Side-chain swaps in a nanobody against a TfoX C-terminal domain

The target was a TfoX C-terminal domain-containing protein from Bacteroidota, possibly represented here by a single domain. Its site was largely helical, with hydrophobic side chains set among glutamates and lysines. All structures and binding effects described here were inferred by computation, and none was observed experimentally.

Target sequence: MGIVGAHNIGKVLELKLNEVGITTLKELKEMGTEKTFLLLYEKNKNTTRATLLSIEGAIQEIRWHNLDEKRVAELREFYDSVVEKRK

Starting nanobody sequence: QVQLVESGGGLVQPGGSLRLSCAASGFTSPILLTNWYRQVPGQGLEWVTSIFELGATNYADSVKGRFTVSRDNPKSTVSLQMNSLKPEDTGVYYCMAIALSGRVEYHWGQGTQVTVSS

In silico complex, binder last:
């Protein structure tokens, strides 16, 4: 089964994940949220914070707005260090 | 013990060049991203450049075309070549590495001073 149908992953994001070698939910879980985001961001500097959260939600198999607050804060700090260049 | 050590700072005249090094040791997980920051007197910490695990680079507009970041994987060293230096480049330069060992780890060096002055 491909990534289509995973929570939070639409067709556009799925195609971008395929470009970095991720074609299944199992592969996405093995790569992990942060590393997946970095691969996408390295190819496309417009990759957003929403995409980062969507990847995490897909891995946890829940809607991203239901993610635990501590985890969201960790991901925002990570995003800021990669994209916003603060810290 | 995980460690980043910057070196290569010093005093240089405007228009001069310096090459900074960020030597990594003790990492058991791949370094996914290395950022260079600088602390300019009277200002907060400013991002300068990034180099990603797969080799892509980004630069702040204020240094683009003058600074070049590169990596020597066998030596676990990231270098920052700084050309055409200006007094505004004066500051303490820090490298920061992002590694992933089950969780994101942020590792900072202690900094190296760069002074650009007549």
């Amino acid at each position: 089964m491909g990534i289509v149908g995973a929570h939070n992953i639409g067709k556009v994001l799925e195609l971008k994940l395929n470009e970095v070698g991720i074609t299944t939910l199992k592969e996405l879980k093995e790569m992990g949220t942060e590393k997946t985001f970095l691969l996408l961001y390295e190819k496309n500097k417009n990759t957003t914070r929403a995409t980062l959260l969507s990847i995490e939600g897909a891995i946890q198999e829940i809607r991203w707005h239901n993610l635990d607050e501590k985890r969201v804060a960790e991901l925002r700090e990570f995003y800021d260090s990669v994209v916003e260049k603060r810290k | 013990q995980v460690q980043l050590v910057e070196s290569g700072g010093g005093l240089v005249q405007p228009g001069g060049s310096l090459r900074l090094s960020c030597a990594a040791s003790g990492f058991t997980s791949p370094i996914l991203l290395t950022n260079w920051y600088r602390q300019v007197p009277g200002q907060g910490l400013e991002w300068v450049t990034s180099i990603f695990e797969l080799g892509a680079t980004n630069y702040a507009d204020s240094v683009k075309g003058r600074f070049t970041v590169s990596r020597d994987n066998p030596k676990s060293t990231v270098s920052l070549q700084m050309n055409s230096l200006k007094p505004e480049d004066t500051g303490v330069y820090y490298c920061m590495a992002i590694a992933l060992s089950g969780r994101v780890e942020y590792h900072w060096g202690q900094g190296t001073q760069v002074t650009v002055s007549s």

Residues are numbered sequentially along each chain, without an antibody numbering scheme. The target offered a helical stretch from E34 to E42, a nearby loop bearing K45, a helical stretch from E74 to V82, and a tail from K85 to K87. The binder met these with all three complementarity-determining regions (CDRs) and part of its framework. Every swap was made in the binder, and each variant was compared with the parent sequence, meaning the best design up to that point.

1. As long as L54Y/Y106W was included, the binder was predicted to underperform the parent sequence by a wide margin. In CDR2, L54 had rested against target E42. In CDR3, Y106 had lain against target E77 and S81 and hydrogen-bonded to the backbone of F78. Both replacements were bulkier and may have crowded the interface, but no reliable pose emerged to show it.

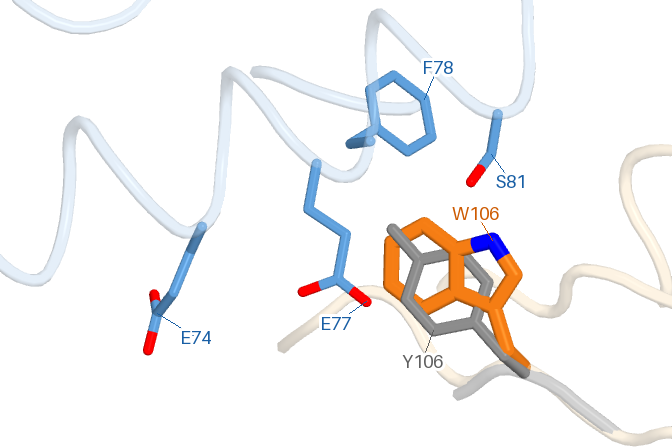
Y106W overlaid on the parent's pose near target E74, E77, F78 and S81, with the old side chain gray, the new one orange and target residues blue. Each close-up shows one of several predicted models, with close polar atoms joined by dashes; some don't hold up in repeat predictions, and the text doesn't count them.

2. The bottom line on L54I/A56G/N58R/Y106F was much poorer predicted binding. In CDR2, A56 had touched target E42 and hydrogen-bonded to it through the backbone, while N58 had lain against target K45. Arginine risked repelling that lysine, and phenylalanine lacked the hydroxyl of Y106. The complex could not be modelled with confidence, and the swaps could not be judged separately.

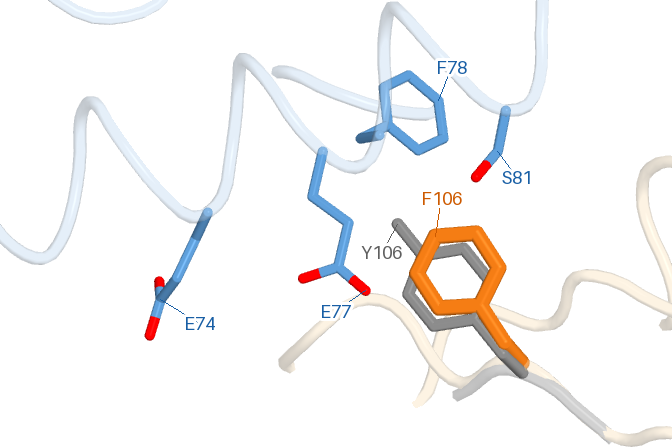
Y106F overlaid on the parent's pose, with target E74, E77, F78 and S81.

3. With N35Y/L54K, the binder was expected to hold the target far less tightly. N35 in CDR1 had hydrogen-bonded to the backbone of target S81, where tyrosine may have been too large. Lysine at 54 could in principle have paired with target E42, yet no dependable pose was found.

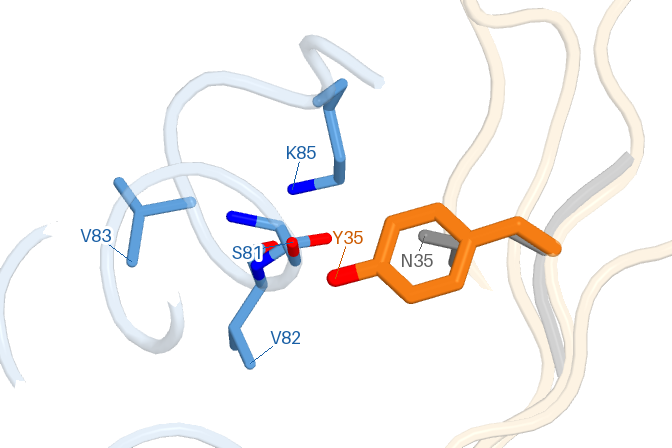
N35Y overlaid on the parent's pose, with target S81, V82, V83 and K85.

4. As long as L32Y/N35L/A56V/Y106H was present, predicted binding fell far short of the parent sequence. L32 in CDR1 had made a hydrophobic contact with target L38. Leucine at 35 could not form a side-chain hydrogen bond, and histidine at 106 had less reach than tyrosine. Either might have mattered, but the binder's placement was too uncertain to tell.

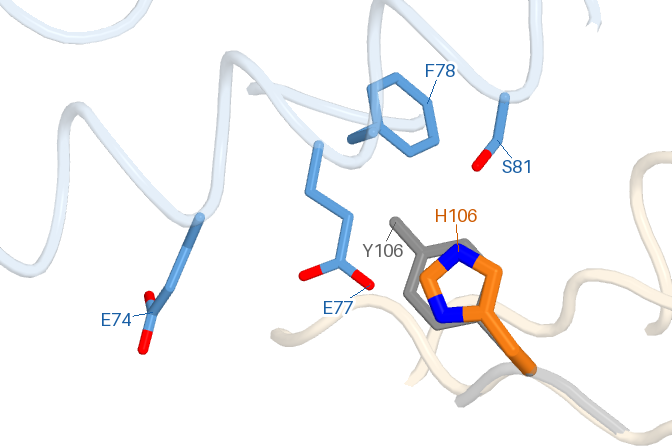
Y106H overlaid on the parent's pose, with target E74, E77, F78 and S81.

5. For L33Q/E53T/L54V/N58S, the bottom line was a large predicted loss of binding. L33 in CDR1 had covered target V82, and E53 in CDR2 had grazed target K35. The swaps put a polar amide at a hydrophobic contact, removed an acid near a lysine and shortened positions 54 and 58. No trustworthy pose remained.

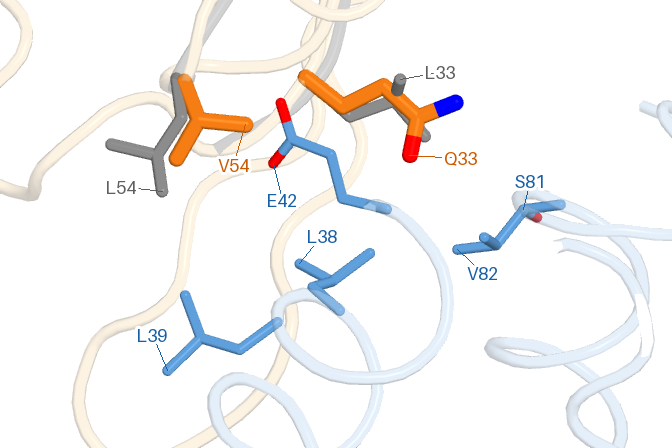
L33Q/L54V overlaid on the parent's pose, with target L38, L39, E42, S81 and V82.

6. With I98R/Y106S, the binder appeared in the calculations to bind much more weakly. I98 in CDR3 had only brushed target F78, S81 and V82. A charge probably suited that mostly nonpolar patch poorly, and serine could not replace the ring of Y106. The model settled on no convincing arrangement.

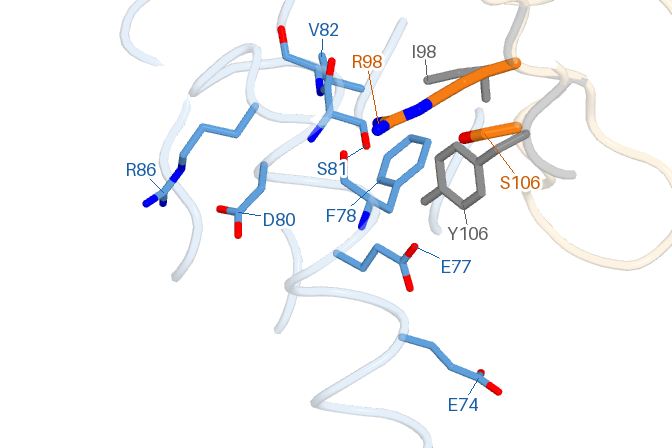
I98R/Y106S overlaid on the parent's pose, with target E74, E77, F78, D80, S81, V82 and R86.

7. As long as A56T/I98V was included, the binder was predicted to outbind the parent sequence. T56 stayed against target E42 and hydrogen-bonded to it through its side chain, in place of alanine's backbone bond. V98 settled against target F78, which isoleucine had only skimmed. Binder L32 also reached target K35, and framework W47 shifted from target K85 to E84. A hydroxyl suits a carboxylate and valine suits an aromatic ring, so either swap could have helped. This variant became the parent sequence.

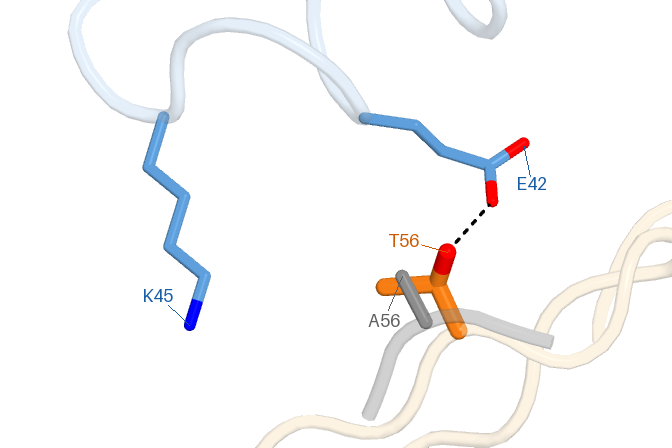
A56T beside target E42 and K45.

8. The bottom line on N35I/F52I/E53D/Y106L was sharply poorer predicted binding. F52 in CDR2 had spanned target L38, Y41, E42 and V82, and E53 had formed a salt bridge with target K35 in the new parent. Losing the rings at 52 and 106, shortening the acid and removing the amide at 35 were all plausible costs. No reliable pose was obtained.

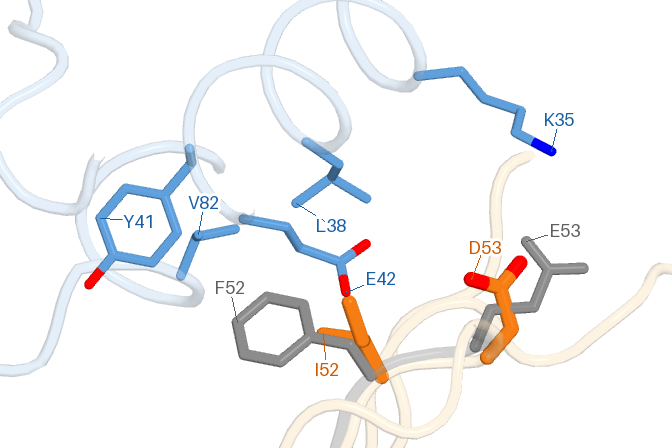
F52I/E53D overlaid on the parent's pose, with target K35, L38, Y41, E42 and V82.

9. With L32Y/Y106R, the binder was computed to bind far less tightly, and its position was unresolved. Tyrosine may have overfilled the place of L32 against target K35 and L38. Arginine at 106 offered a charge complementary to target E77, but gave up the aromatic ring that had lain there.

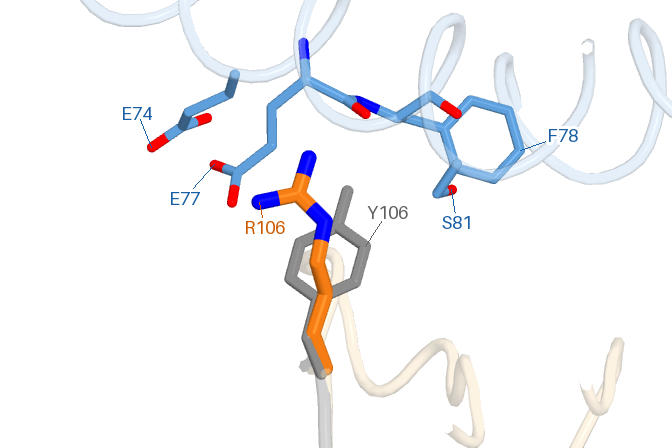
Y106R overlaid on the parent's pose, with target E74, E77, F78 and S81.

10. As long as V98I/L100I was included, the binder was predicted to track the parent sequence closely. I98 again only skimmed target F78, S81 and V82. At CDR3 position 100, isoleucine kept leucine's contact with target K35 and added E34, while binder Y106 lost touch with target S81. These small changes may have cancelled, and the parent was retained.

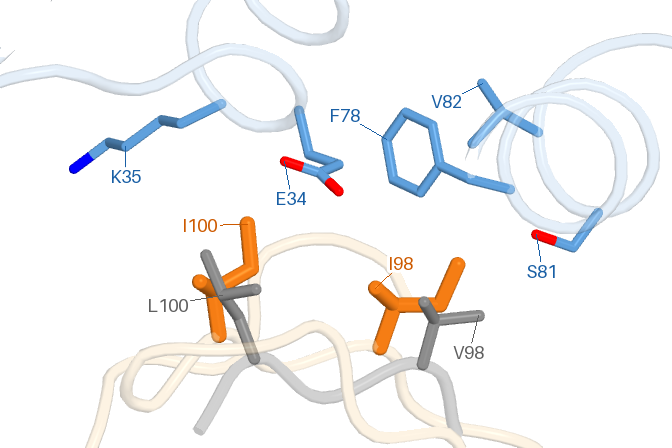
V98I/L100I beside target E34, K35, F78, S81 and V82.

11. For N58D/L100I, the bottom line was essentially unaffected predicted binding. D58 traded asparagine's contact with target K45 for a salt bridge with K85, and I100 touched target E34 instead of K35. Framework Y37 and W47 gained contact with target K85, but binder F52 lost target V82 and binder V98 lost target F78. The new charge pair came with no net benefit, so the parent stayed.

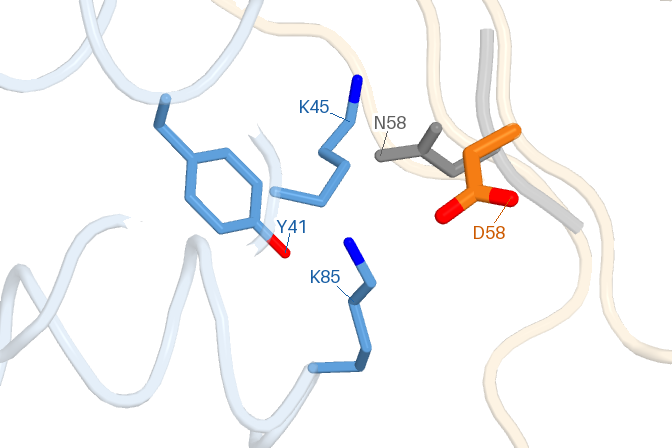
N58D beside target Y41, K45 and K85.

12. With L32F/L33F/V104E/Y106V, modelled binding was far weaker, and no credible pose was found. The CDR1 leucines had fitted against target K35, L38 and V82, where rings may have been too bulky. V104 in CDR3 had touched target E34 and F78, making glutamate a likely mismatch in both charge and polarity. The ring of Y106 was gone as well.

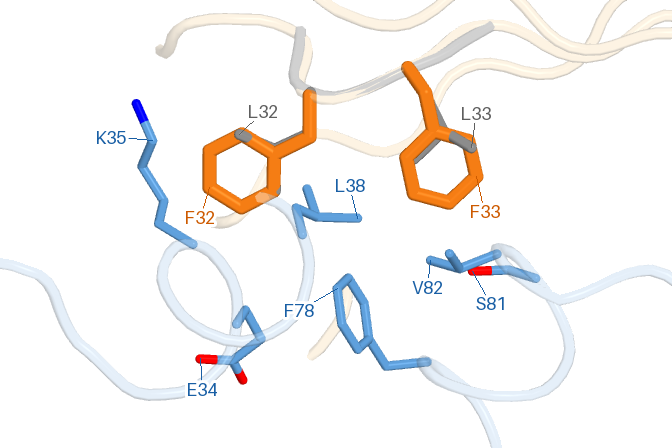
L32F/L33F overlaid on the parent's pose, with target E34, K35, L38, F78, S81 and V82.

13. As long as N58L/Y106D was present, the binder was predicted to trail the parent sequence badly. Leucine removed a polar group beside target K45, while aspartate replaced the Y106 ring with a negative charge near target E77. Repulsion was plausible, although there was no firm pose in which to check it.

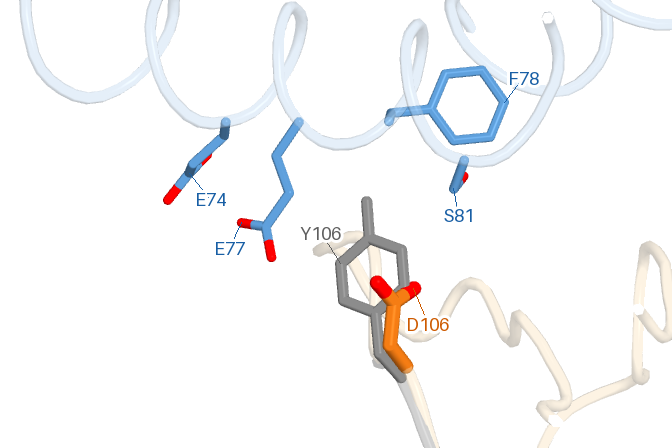
Y106D overlaid on the parent's pose, with target E74, E77, F78 and S81.

14. The bottom line on L32E/F52T/N58D/L100Y was poorer predicted binding. The binder adopted a different pose, in which E32 and D58 formed salt bridges with target K35 and K43, respectively. Y100 spread over target E34, K35, L38 and F78. T52, however, touched only target L39. The new contacts apparently did not make up for the original fit, including the broad coverage by F52.

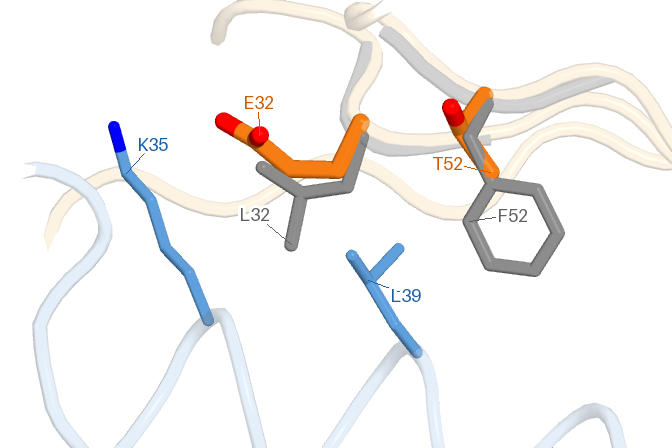
F52T/L32E near target K35 and L39, with the parent binder overlaid on the new pose.

15. With N35H/T56G/V98M/L100I, the binder was predicted to bind more tightly. H35 preserved the hydrogen bond to the backbone of target S81, and G56 bonded to target E42 through its own backbone. M98 reached target V82 as well as F78, although binder F52 lost V82. I100 moved from target K35 to E34, and framework Y37 and W47 closed on target K85, with Y37 hydrogen-bonding to its backbone. Flexible methionine plausibly filled the hydrophobic patch better, but no swap was tested alone. This variant became the parent sequence.

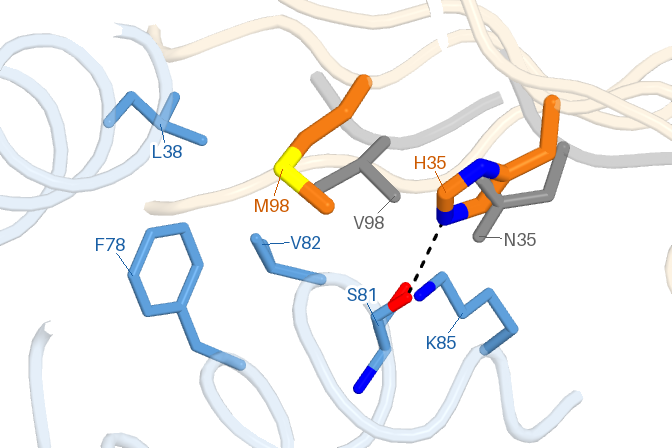
V98M/N35H beside target L38, F78, S81, V82 and K85.

16. As long as F52H/Y106V was included, predicted binding lay far below that of the parent sequence. The pose changed, and H52 left target L38, Y41 and E42 to touch L39 and hydrogen-bond to the backbone of V20. V106 merely grazed target K85 and R86, having left E77 and F78. The large aromatic side chains had probably helped to hold the original orientation.

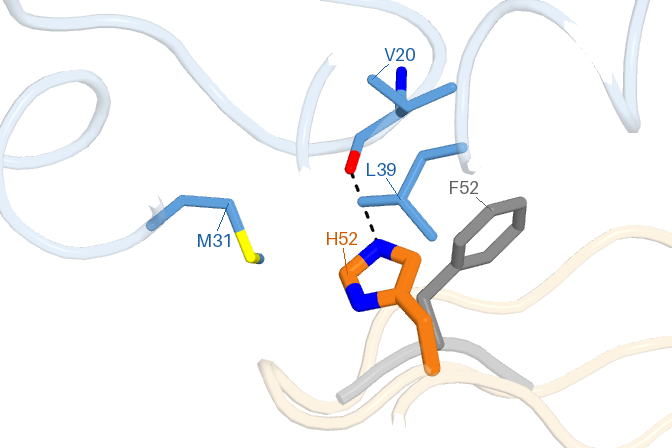
F52H near target V20, M31 and L39, with the parent binder overlaid on the new pose.

17. For G56S/V104P, the bottom line was little change in predicted binding. S56 kept the backbone bond to target E42, rested against that residue and added a hydrogen bond to target K45. P104 covered target E34 and F78 as valine had. Against these gains, binder Y106 lost its contacts with target E77 and F78, and binder R103 approached the like-charged target R71. The effects seemed to balance, and the parent was kept.

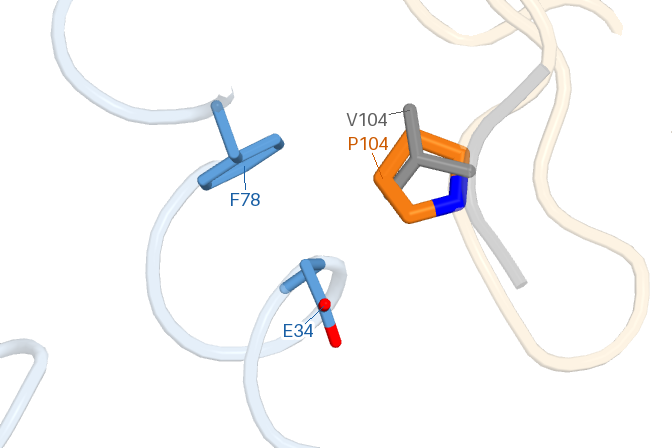
V104P beside target E34 and F78.

18. With H35N/G56V/I100L/R103G, the binder was expected to bind much less tightly. In an altered pose, N35 hydrogen-bonded to target E77 instead of S81, and positions 56, 100 and 103 made no lasting contact. Glycine removed the salt bridge between CDR3 R103 and target E74, while valine put a wholly nonpolar branch where G56 had met target E42. Because N35 and L100 had served in earlier parents, G56V and R103G were the likelier causes.

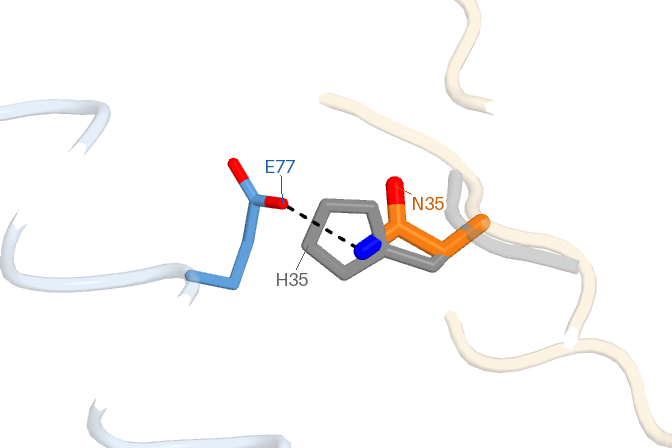
H35N near target E77, with the parent binder overlaid on the new pose.

The best design overall was variant 15, which differed from the start by N35H/A56G/I98M/L100I. Its interface was modelled with confidence, and its predicted binding was far better than that of the starting nanobody.

Final sequence: QVQLVESGGGLVQPGGSLRLSCAASGFTSPILLTHWYRQVPGQGLEWVTSIFELGGTNYADSVKGRFTVSRDNPKSTVSLQMNSLKPEDTGVYYCMAMAISGRVEYHWGQGTQVTVSS

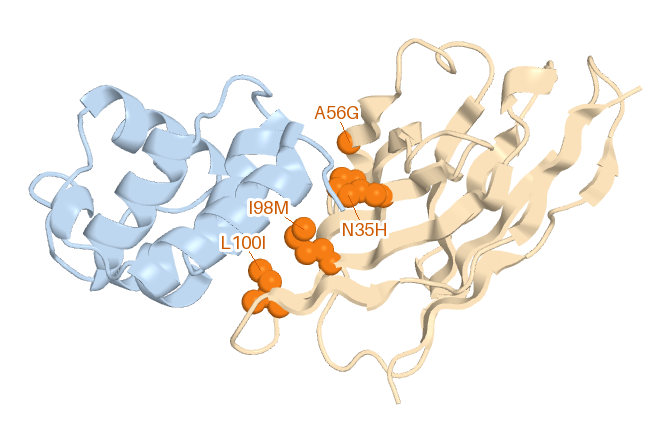
The final complex, with the target pale blue, the binder pale orange and side chains that differ from the start shown as orange spheres.

The predictions favored hydrophobic cover for target L38, F78 and V82, supplied by binder L32, L33, F52, M98 and V104. They favored asparagine or histidine at binder position 35, bonding to the backbone of target S81. Target E42 was best met by a CDR2 backbone offering hydrogen bonds, with leucine at 54 and a small or hydroxyl-bearing residue at 56. At the margins, binder R103 paired with target E74, I100 touched target E34, and framework Y37, L45, W47 and W108 held the target's K85 to K87 tail.

The predictions also favored keeping binder F52 and Y106. Every variant that replaced either fared worse, although all carried other swaps, and variant 17 lost the Y106 contacts without a net penalty. With the same caution about combined swaps, the changes to avoid were replacing L54, adding aromatic bulk at 32, 33 or 35, placing aliphatic residues at 35 or valine at 56, and putting charges against target F78. Added salt bridges brought no predicted gain in the variants that formed them, whereas both improvements combined closer hydrophobic contact at position 98 with continued hydrogen bonding to target E42 and S81.